The starting design was a 67-residue minibinder directed at an ASCH domain-containing protein from an unclassified Mesorhizobium.

Target sequence: MSAHRIFRAPIGSLIAWSDATPQPPERHRKKLSQWQSNNSRGRLIRKQGEAVVGTISLPASFTLHEADYGSGGVVAVRVLRTFSLDSRLRFTLLERPAMGAVRVLDRPGEDAELVHLAQNRADAEEWLTRHFYPNAVLNQITADEIAADHVEGRAA

Starting binder sequence: NNNVIELEFIAPEKGKTYRLRLPIYYSEEDVKKSIERFLKENGISYSLFEDALKAFLEHAKKYLGEQ

Predicted starting complex, target first:
Amino acid sequence: MSAHRIFRAPIGSLIAWSDATPQPPERHRKKLSQWQSNNSRGRLIRKQGEAVVGTISLPASFTLHEADYGSGGVVAVRVLRTFSLDSRLRFTLLERPAMGAVRVLDRPGEDAELVHLAQNRADAEEWLTRHFYPNAVLNQITADEIAADHVEGRAA
Amino acid sequence: NNNVIELEFIAPEKGKTYRLRLPIYYSEEDVKKSIERFLKENGISYSLFEDALKAFLEHAKKYLGEQ
């Protein structure tokens, strides 16, 4: 599926990307590493529309959260990947966020990014006691959202 | 733009997070230097992230292809 179709996926979806090439043998570490940069997965945390900066038009883009690193159960470093809609990679929607799940967003408004997808509100609130996001907003995935996403998918 | 990763450093003592953009094709040494410079420029101790960065750099070998 193209990057354009991923831009329609709900925030919190699990997305794979691929260059559609076979995985190199594990013994070829350099080739394997380069291949893995174009063949991996992440969770959709942000969408950014088209923009004009001076005379330059920038395409829409989306950001996937690929990995966390930390110690003592606390995330210290997040690894993110941003793809423009003109990307030639192949994208696969692996999973949509489930009804009842709670998005933990780092701030209110259109510039918010997903920092955690919790199973429910209690889990989201507990997670926030261990992670520094003082302006966080909780957004629960409802039946109405799931119904709207189903209709959009069928209309596409 | 598809060849860039972002590292988000979560620094509660500073009351915010910091983002560093890195080209995927950087060598491990260039990645280390970029991170060290970035943290120093922002007044952040490398020691706060030492374990996380060690784990990231082992993971990044799979992406960077330099070793």

The binder's first strand lay along a target strand, with Glu6, Glu8 and Ile10 making backbone hydrogen bonds to target Leu80, Arg78 and Ala76. Its second helix covered target Tyr69, Val77 and Val79. All structures and outcomes described here were computed, not measured.

## Design 1: positions 9 and 52

Phenylalanine 9 to tyrosine was paired with alanine 52 to methionine. Both original residues touched target Val77, and Ala52 also met target Tyr69. The prediction flagged a possible large affinity loss. No reliable pose emerged, perhaps because the larger side chains crowded the same patch.

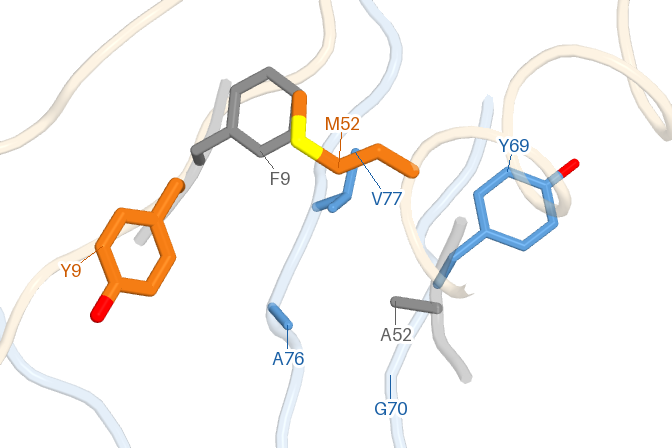
Phenylalanine 9 to tyrosine and alanine 52 to methionine, overlaid on the earlier pose near target Tyr69 and Val77, with old side chains gray, new ones orange and target residues blue. Here and below, any dashes link polar atoms that lie close in one sampled model; the text counts only contacts that most of the models share.

## Design 2: positions 6 and 15

Glutamate 6 to glutamine came with glycine 15 to aspartate. Glu6 paired with target Leu80, while Gly15 grazed target Phe132. Modelled binding was impaired. Gln6 kept its pairing and added a hydrogen bond to target Thr82, and Asp15 rested against Phe132, so the contacts did not explain the decline.

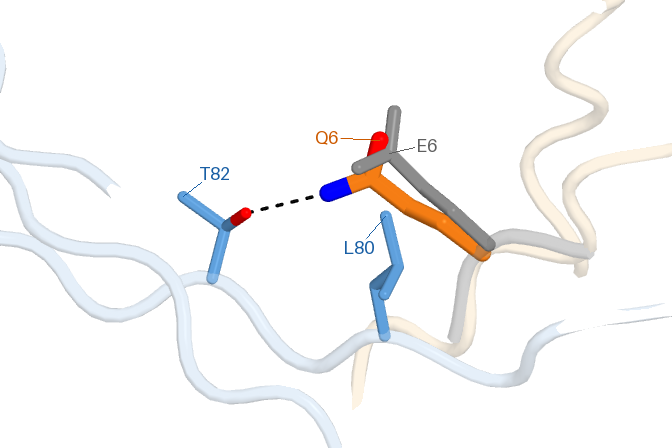
Glutamate 6 to glutamine, beside target Leu80 and Thr82.

## Design 3: positions 53 and 64

The mutations were leucine 53 to phenylalanine and leucine 64 to proline. Leu53 brushed target Val77, and Leu64 had no steady partner. The predicted complex appeared less stable than with the working design. Neither new residue engaged the target, and binder Tyr63 lost its hydrogen bond to target Glu66, possibly because proline distorted the neighboring helix end.

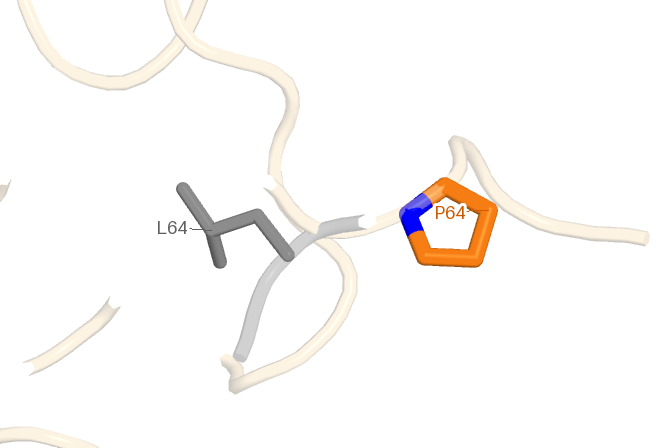
Leucine 64 to proline, with the old binder overlaid on the new pose and no target residue close enough to draw.

## Design 4: positions 53 and 63

Leucine 53 to serine accompanied tyrosine 63 to histidine. Leu53 lay at the fringe of target Val77, while Tyr63 touched target Ser37 and hydrogen-bonded to target Glu66. The model warned of a possible steep drop in affinity. It could not place the binder with confidence, and smaller, more polar residues may have undermined the helix's packing.

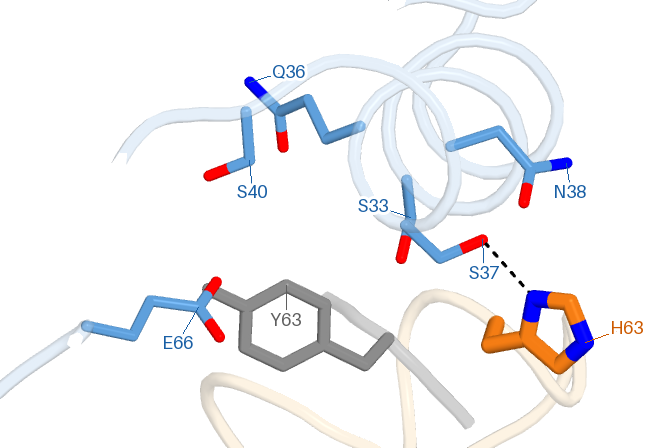
Tyrosine 63 to histidine, near target Ser37 and Glu66.

## Design 5: positions 1 and 8

Asparagine 1 to aspartate joined glutamate 8 to glutamine. Asn1 skimmed target Thr82 and Ser84, and Glu8 formed a salt bridge with target Arg78. Predicted binding was essentially unaltered, and the mutations were not kept. Gln8 retained the backbone pairing and hydrogen-bonded to target Arg78 and Glu113, which may have offset the lost salt bridge.

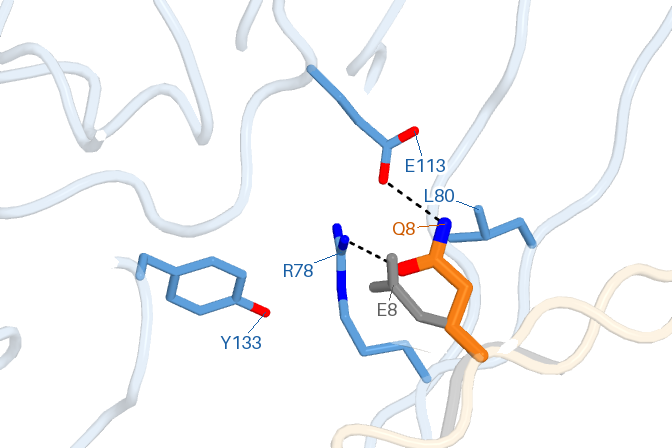
Glutamate 8 to glutamine, with target Arg78, Leu80 and Glu113.

## Design 6: positions 3 and 4

Asparagine 3 to histidine was combined with valine 4 to isoleucine. Asn3 had no steady contact, and Val4 only grazed target residues 80 to 82. The modelled complex appeared more stable, and this became the working design. His3 hydrogen-bonded to target Arg81 and lay against it and target Phe83, while Ile4 made a backbone hydrogen bond with target Thr82. Together they seemingly extended the strand pairing and secured its end.

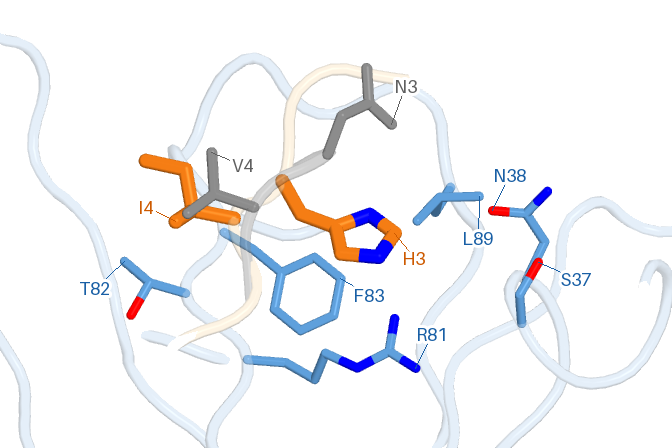
Asparagine 3 to histidine and valine 4 to isoleucine, with the old binder overlaid on the new pose near target Arg81, Thr82 and Phe83.

## Design 7: positions 9 and 19

This design carried phenylalanine 9 to isoleucine and arginine 19 to isoleucine. Phe9 rested on target Val77, and Arg19 formed a salt bridge with target Glu113. A possible severe affinity loss was predicted. With no dependable pose, the effects of losing the ring and losing the charge could not be separated.

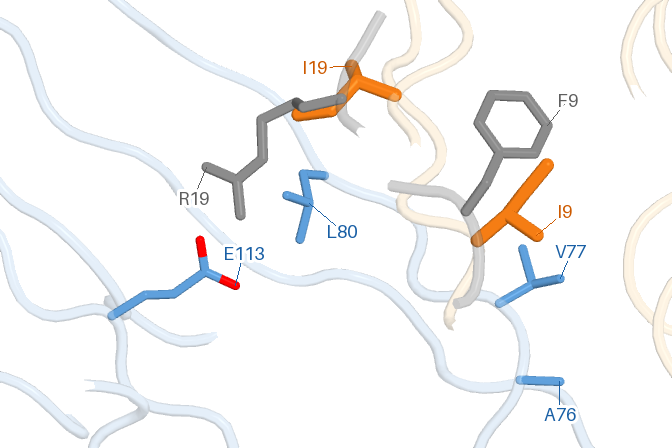
Phenylalanine 9 to isoleucine and arginine 19 to isoleucine, near target Val77 and Glu113.

## Design 8: positions 9 and 58

Phenylalanine 9 to methionine came with glutamate 58 to aspartate. Phe9 touched target Val77, whereas Glu58 had no lasting contact. Modelled binding improved, and both mutations entered the working design. Met9 only brushed target Ala76 and Val77, and Asp58 stayed clear, but binder Lys61 reached target Gln34 and binder Lys62 made backbone hydrogen bonds with target Ser33 and Ser37. The benefit may have come indirectly, from the helix settling differently.

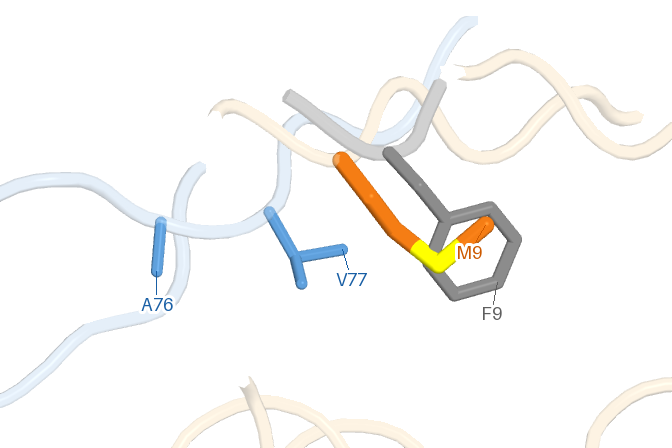
Phenylalanine 9 to methionine, beside target Ala76 and Val77.

## Design 9: positions 8 and 65

Glutamate 8 to asparagine was tried with glycine 65 to alanine. Glu8 held target Arg78 through backbone and salt bridge, and Gly65 skimmed target Gln34 and Ser37. The computed complex looked far less stable than the working design's. Asn8 paired with target Ala76 instead, and binder Ile4 lost target Thr82. The strand had apparently slipped out of register, perhaps because short, neutral asparagine could not hold Arg78.

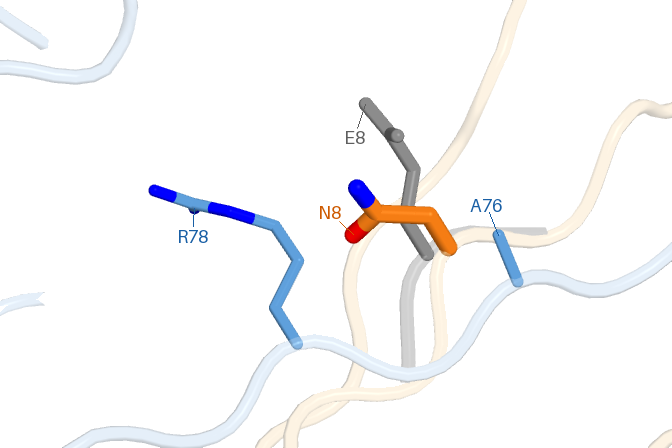
Glutamate 8 to asparagine, with the old binder overlaid on the new pose near target Ala76 and Arg78.

## Design 10: positions 19 and 56

Arginine 19 to glutamate accompanied phenylalanine 56 to tyrosine. Arg19 formed a salt bridge with target Glu113, and Phe56 covered target Tyr69 and Val79. The prediction flagged a possible affinity loss. In a shifted pose, Glu19 engaged target Arg78 and Tyr133, but Tyr56 lost contact, and binder Ala52 and Ala55 left Tyr69. Lost helix packing may have outweighed the new polar contacts.

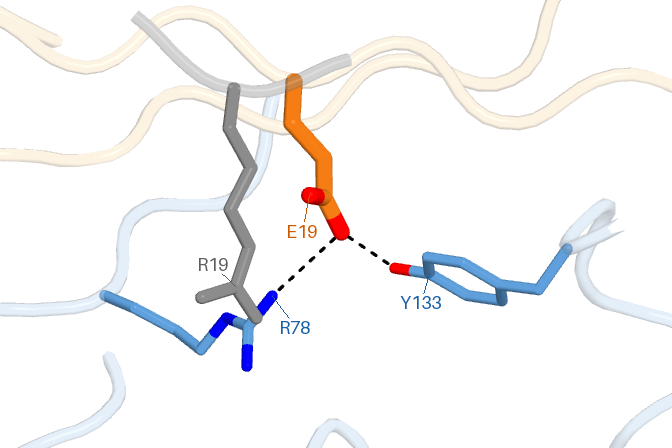
Arginine 19 to glutamate, with the old binder overlaid on the new pose near target Arg78 and Tyr133.

## Design 11: positions 24 and 59

The mutations were isoleucine 24 to valine and histidine 59 to valine. Ile24 grazed target Arg81, and His59 by now only brushed target Ser33 and Tyr69. The model gave improved binding, making this the working design. The pose moved, with Val24 free of the target and Val59 against target Tyr69 and Val77, a nonpolar patch that plausibly suited valine. Binder Met9 also reached target Val75, and binder Thr17 hydrogen-bonded to the backbone of target Phe132.

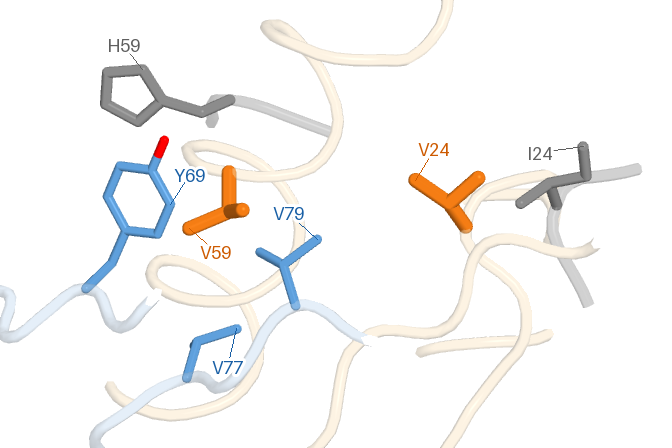
Histidine 59 to valine and isoleucine 24 to valine, with the old binder overlaid on the new pose near target Tyr69, Val77 and Val79.

## Design 12: positions 12 and 19

Proline 12 to arginine joined arginine 19 to tyrosine. Pro12 skimmed target Val74, while Arg19 touched target Tyr133 and formed salt bridges with target Asp106 and Glu113. The predicted complex appeared about as stable as before, so the working design stood. Tyr19 kept the Tyr133 contact, and Arg12 gained backbone pairing with Val74, which proline, lacking an amide hydrogen, cannot fully provide. This may have balanced the lost salt bridges.

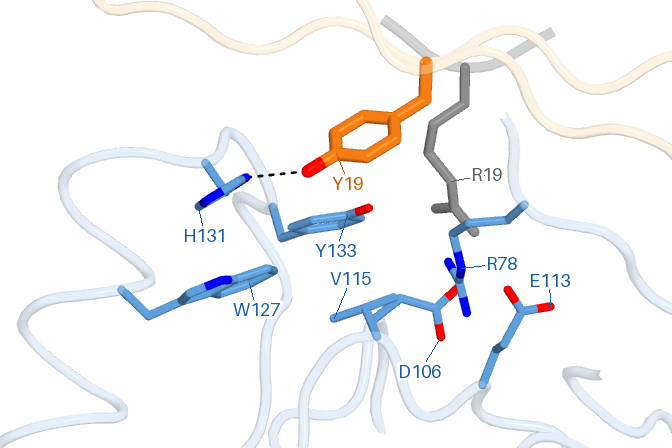
Arginine 19 to tyrosine, among target Asp106, Glu113 and Tyr133.

## Design 13: positions 10 and 21

Isoleucine 10 to valine was paired with arginine 21 to valine. Ile10 met target Ala76 and Arg78, while Arg21 lay on target Leu80 and formed a salt bridge with target Glu113. Modelling raised a possible loss of affinity. Val10 preserved its contacts but Val21 made none that lasted, suggesting that the long, charged arginine was missed.

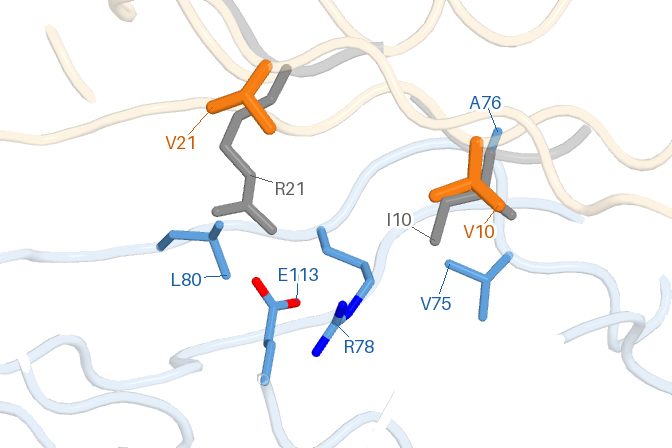
Isoleucine 10 to valine and arginine 21 to valine, near target Ala76, Arg78, Leu80 and Glu113.

## Design 14: positions 4 and 56

Isoleucine 4 to phenylalanine came with phenylalanine 56 to tryptophan. Ile4 paired with the backbone of target Thr82, and Phe56 now only grazed target Val77. Computed binding was impaired. Phe4 kept the pairing and added packing on Thr82, and Trp56 remained marginal, so the contacts offered no clear cause.

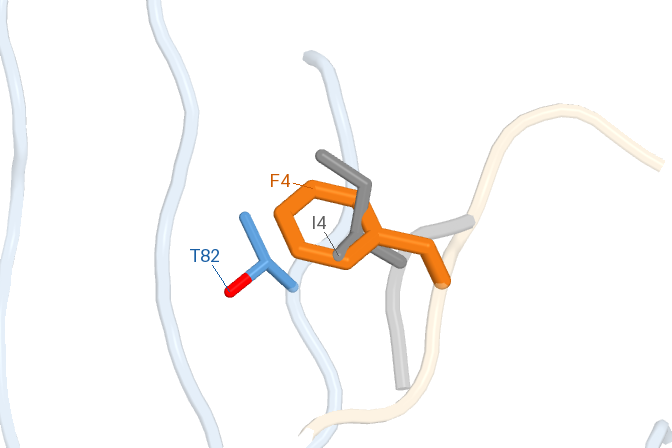
Isoleucine 4 to phenylalanine, beside target Thr82.

## Design 15: positions 9 and 59

Methionine 9 to isoleucine was combined with valine 59 to histidine. Met9 rested on target Val75, and Val59 on target Tyr69 and Val77. The modelled complex appeared much less stable than the working design's. The binder shifted, leaving Ile9 and His59 with only glancing contacts at target Ala76 and Tyr69, respectively. Weaker hydrophobic packing at either site was a likely cause.

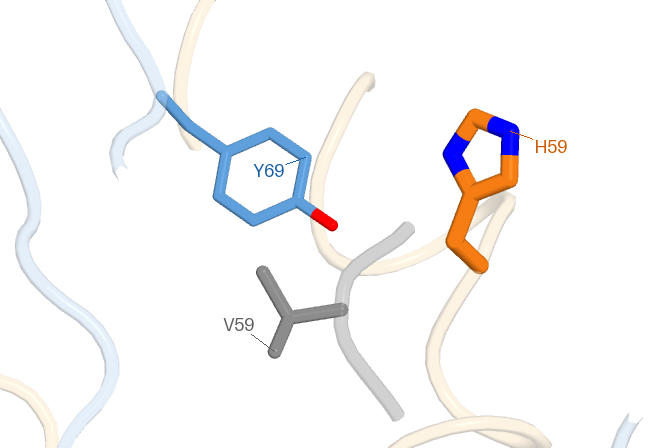
Valine 59 to histidine, with the old binder overlaid on the new pose near target Tyr69.

## Design 16: positions 4 and 63

Isoleucine 4 to tryptophan accompanied tyrosine 63 to asparagine. Ile4 paired with target Thr82, while Tyr63 hydrogen-bonded to target Tyr69 and packed against it and target Val79. The prediction flagged a possible major affinity loss. No trustworthy pose was found. As in design 4, losing Tyr63 may have loosened the helix, although bulky Trp4 could also have interfered.

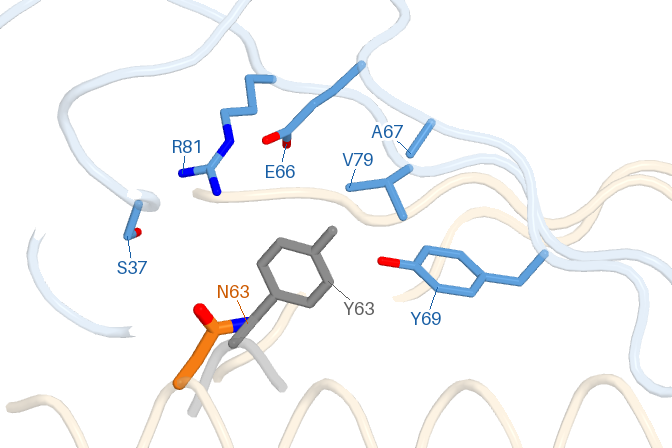
Tyrosine 63 to asparagine, overlaid on the earlier pose near target Tyr69 and Val79.

## Design 17: positions 8 and 21

This design carried glutamate 8 to methionine and arginine 21 to lysine. Glu8 and Arg21 formed salt bridges with target Arg78 and Glu113, respectively, and both touched target Leu80. Predicted binding was greatly impaired. In an altered pose, Met8 kept the backbone pairing and packed on Arg78 and Leu80, but Lys21 lost contact. Removing both salt bridges probably contributed.

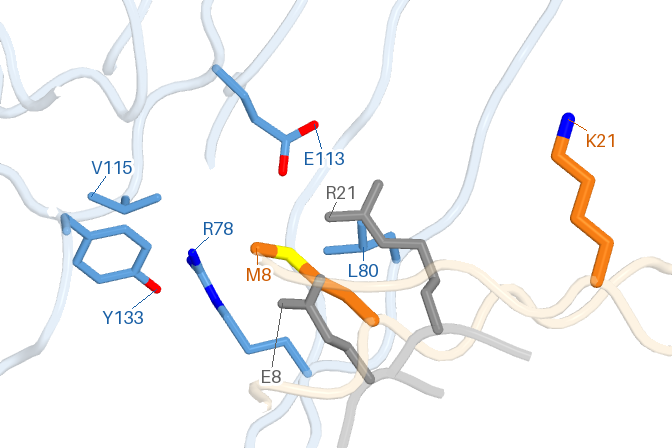
Glutamate 8 to methionine and arginine 21 to lysine, near target Arg78, Leu80 and Glu113.

## Design 18: positions 1 and 8

Asparagine 1 to aspartate and glutamate 8 to glutamine returned on the current working design. Asn1 now touched target Leu89, and Glu8 still held target Arg78. The computed complex appeared far less stable. Asp1 added hydrogen bonds to target Ser87 and Arg88, and Gln8 bonded as in design 5, but binder Thr17 lost target Phe132 and Tyr133. A pair tolerated earlier thus proved costly, possibly because the newer pose relied more on the charge of Glu8.

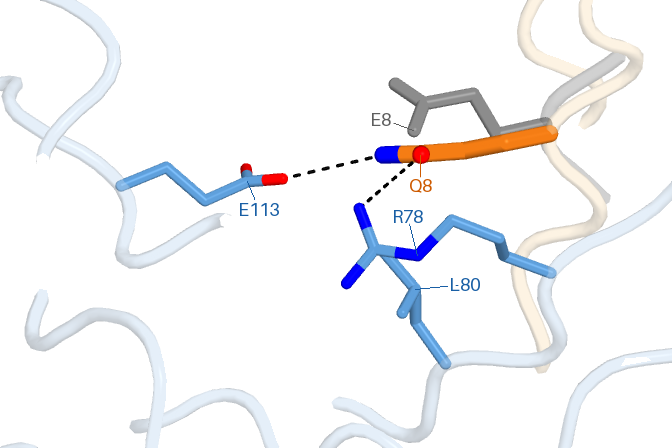
Glutamate 8 to glutamine, beside target Arg78, Leu80 and Glu113.

## What the predictions favored

Design 11 was the best overall, with far better predicted binding than the start. It carried His3, Ile4, Met9, Val24, Asp58 and Val59.

Final binder sequence: NNHIIELEMIAPEKGKTYRLRLPVYYSEEDVKKSIERFLKENGISYSLFEDALKAFLDVAKKYLGEQ

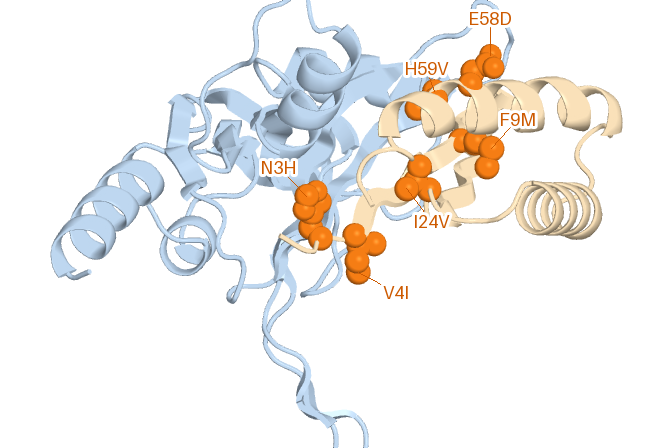
The final complex, with the target pale blue, the binder pale orange and the side chains that differ from the start as orange spheres.

The predictions favored a binder strand pairing in register, through positions 4, 6, 8 and 10, with target Thr82, Leu80, Arg78 and Ala76, and ending in His3 against target Arg81 and Phe83. Beside it they favored complementary charges, with glutamate at binder position 8 for target Arg78 and arginine at 21 for target Glu113. Binder Thr17 and Arg19 reached the target loop around Tyr133, although Arg19 was replaceable in one design.

Target Val75, Val77, Val79 and Tyr69 were best covered by methionine at binder position 9, alanines at 52 and 55, valine at 59 and tyrosine at 63. Because mutations came in pairs, individual preferences remained inferences. With that caution, the predictions argued against isoleucine at 9, larger aromatics at 4 and 56, smaller polar residues at 63, and giving up the salt bridges at 8 and 21 in the final pose.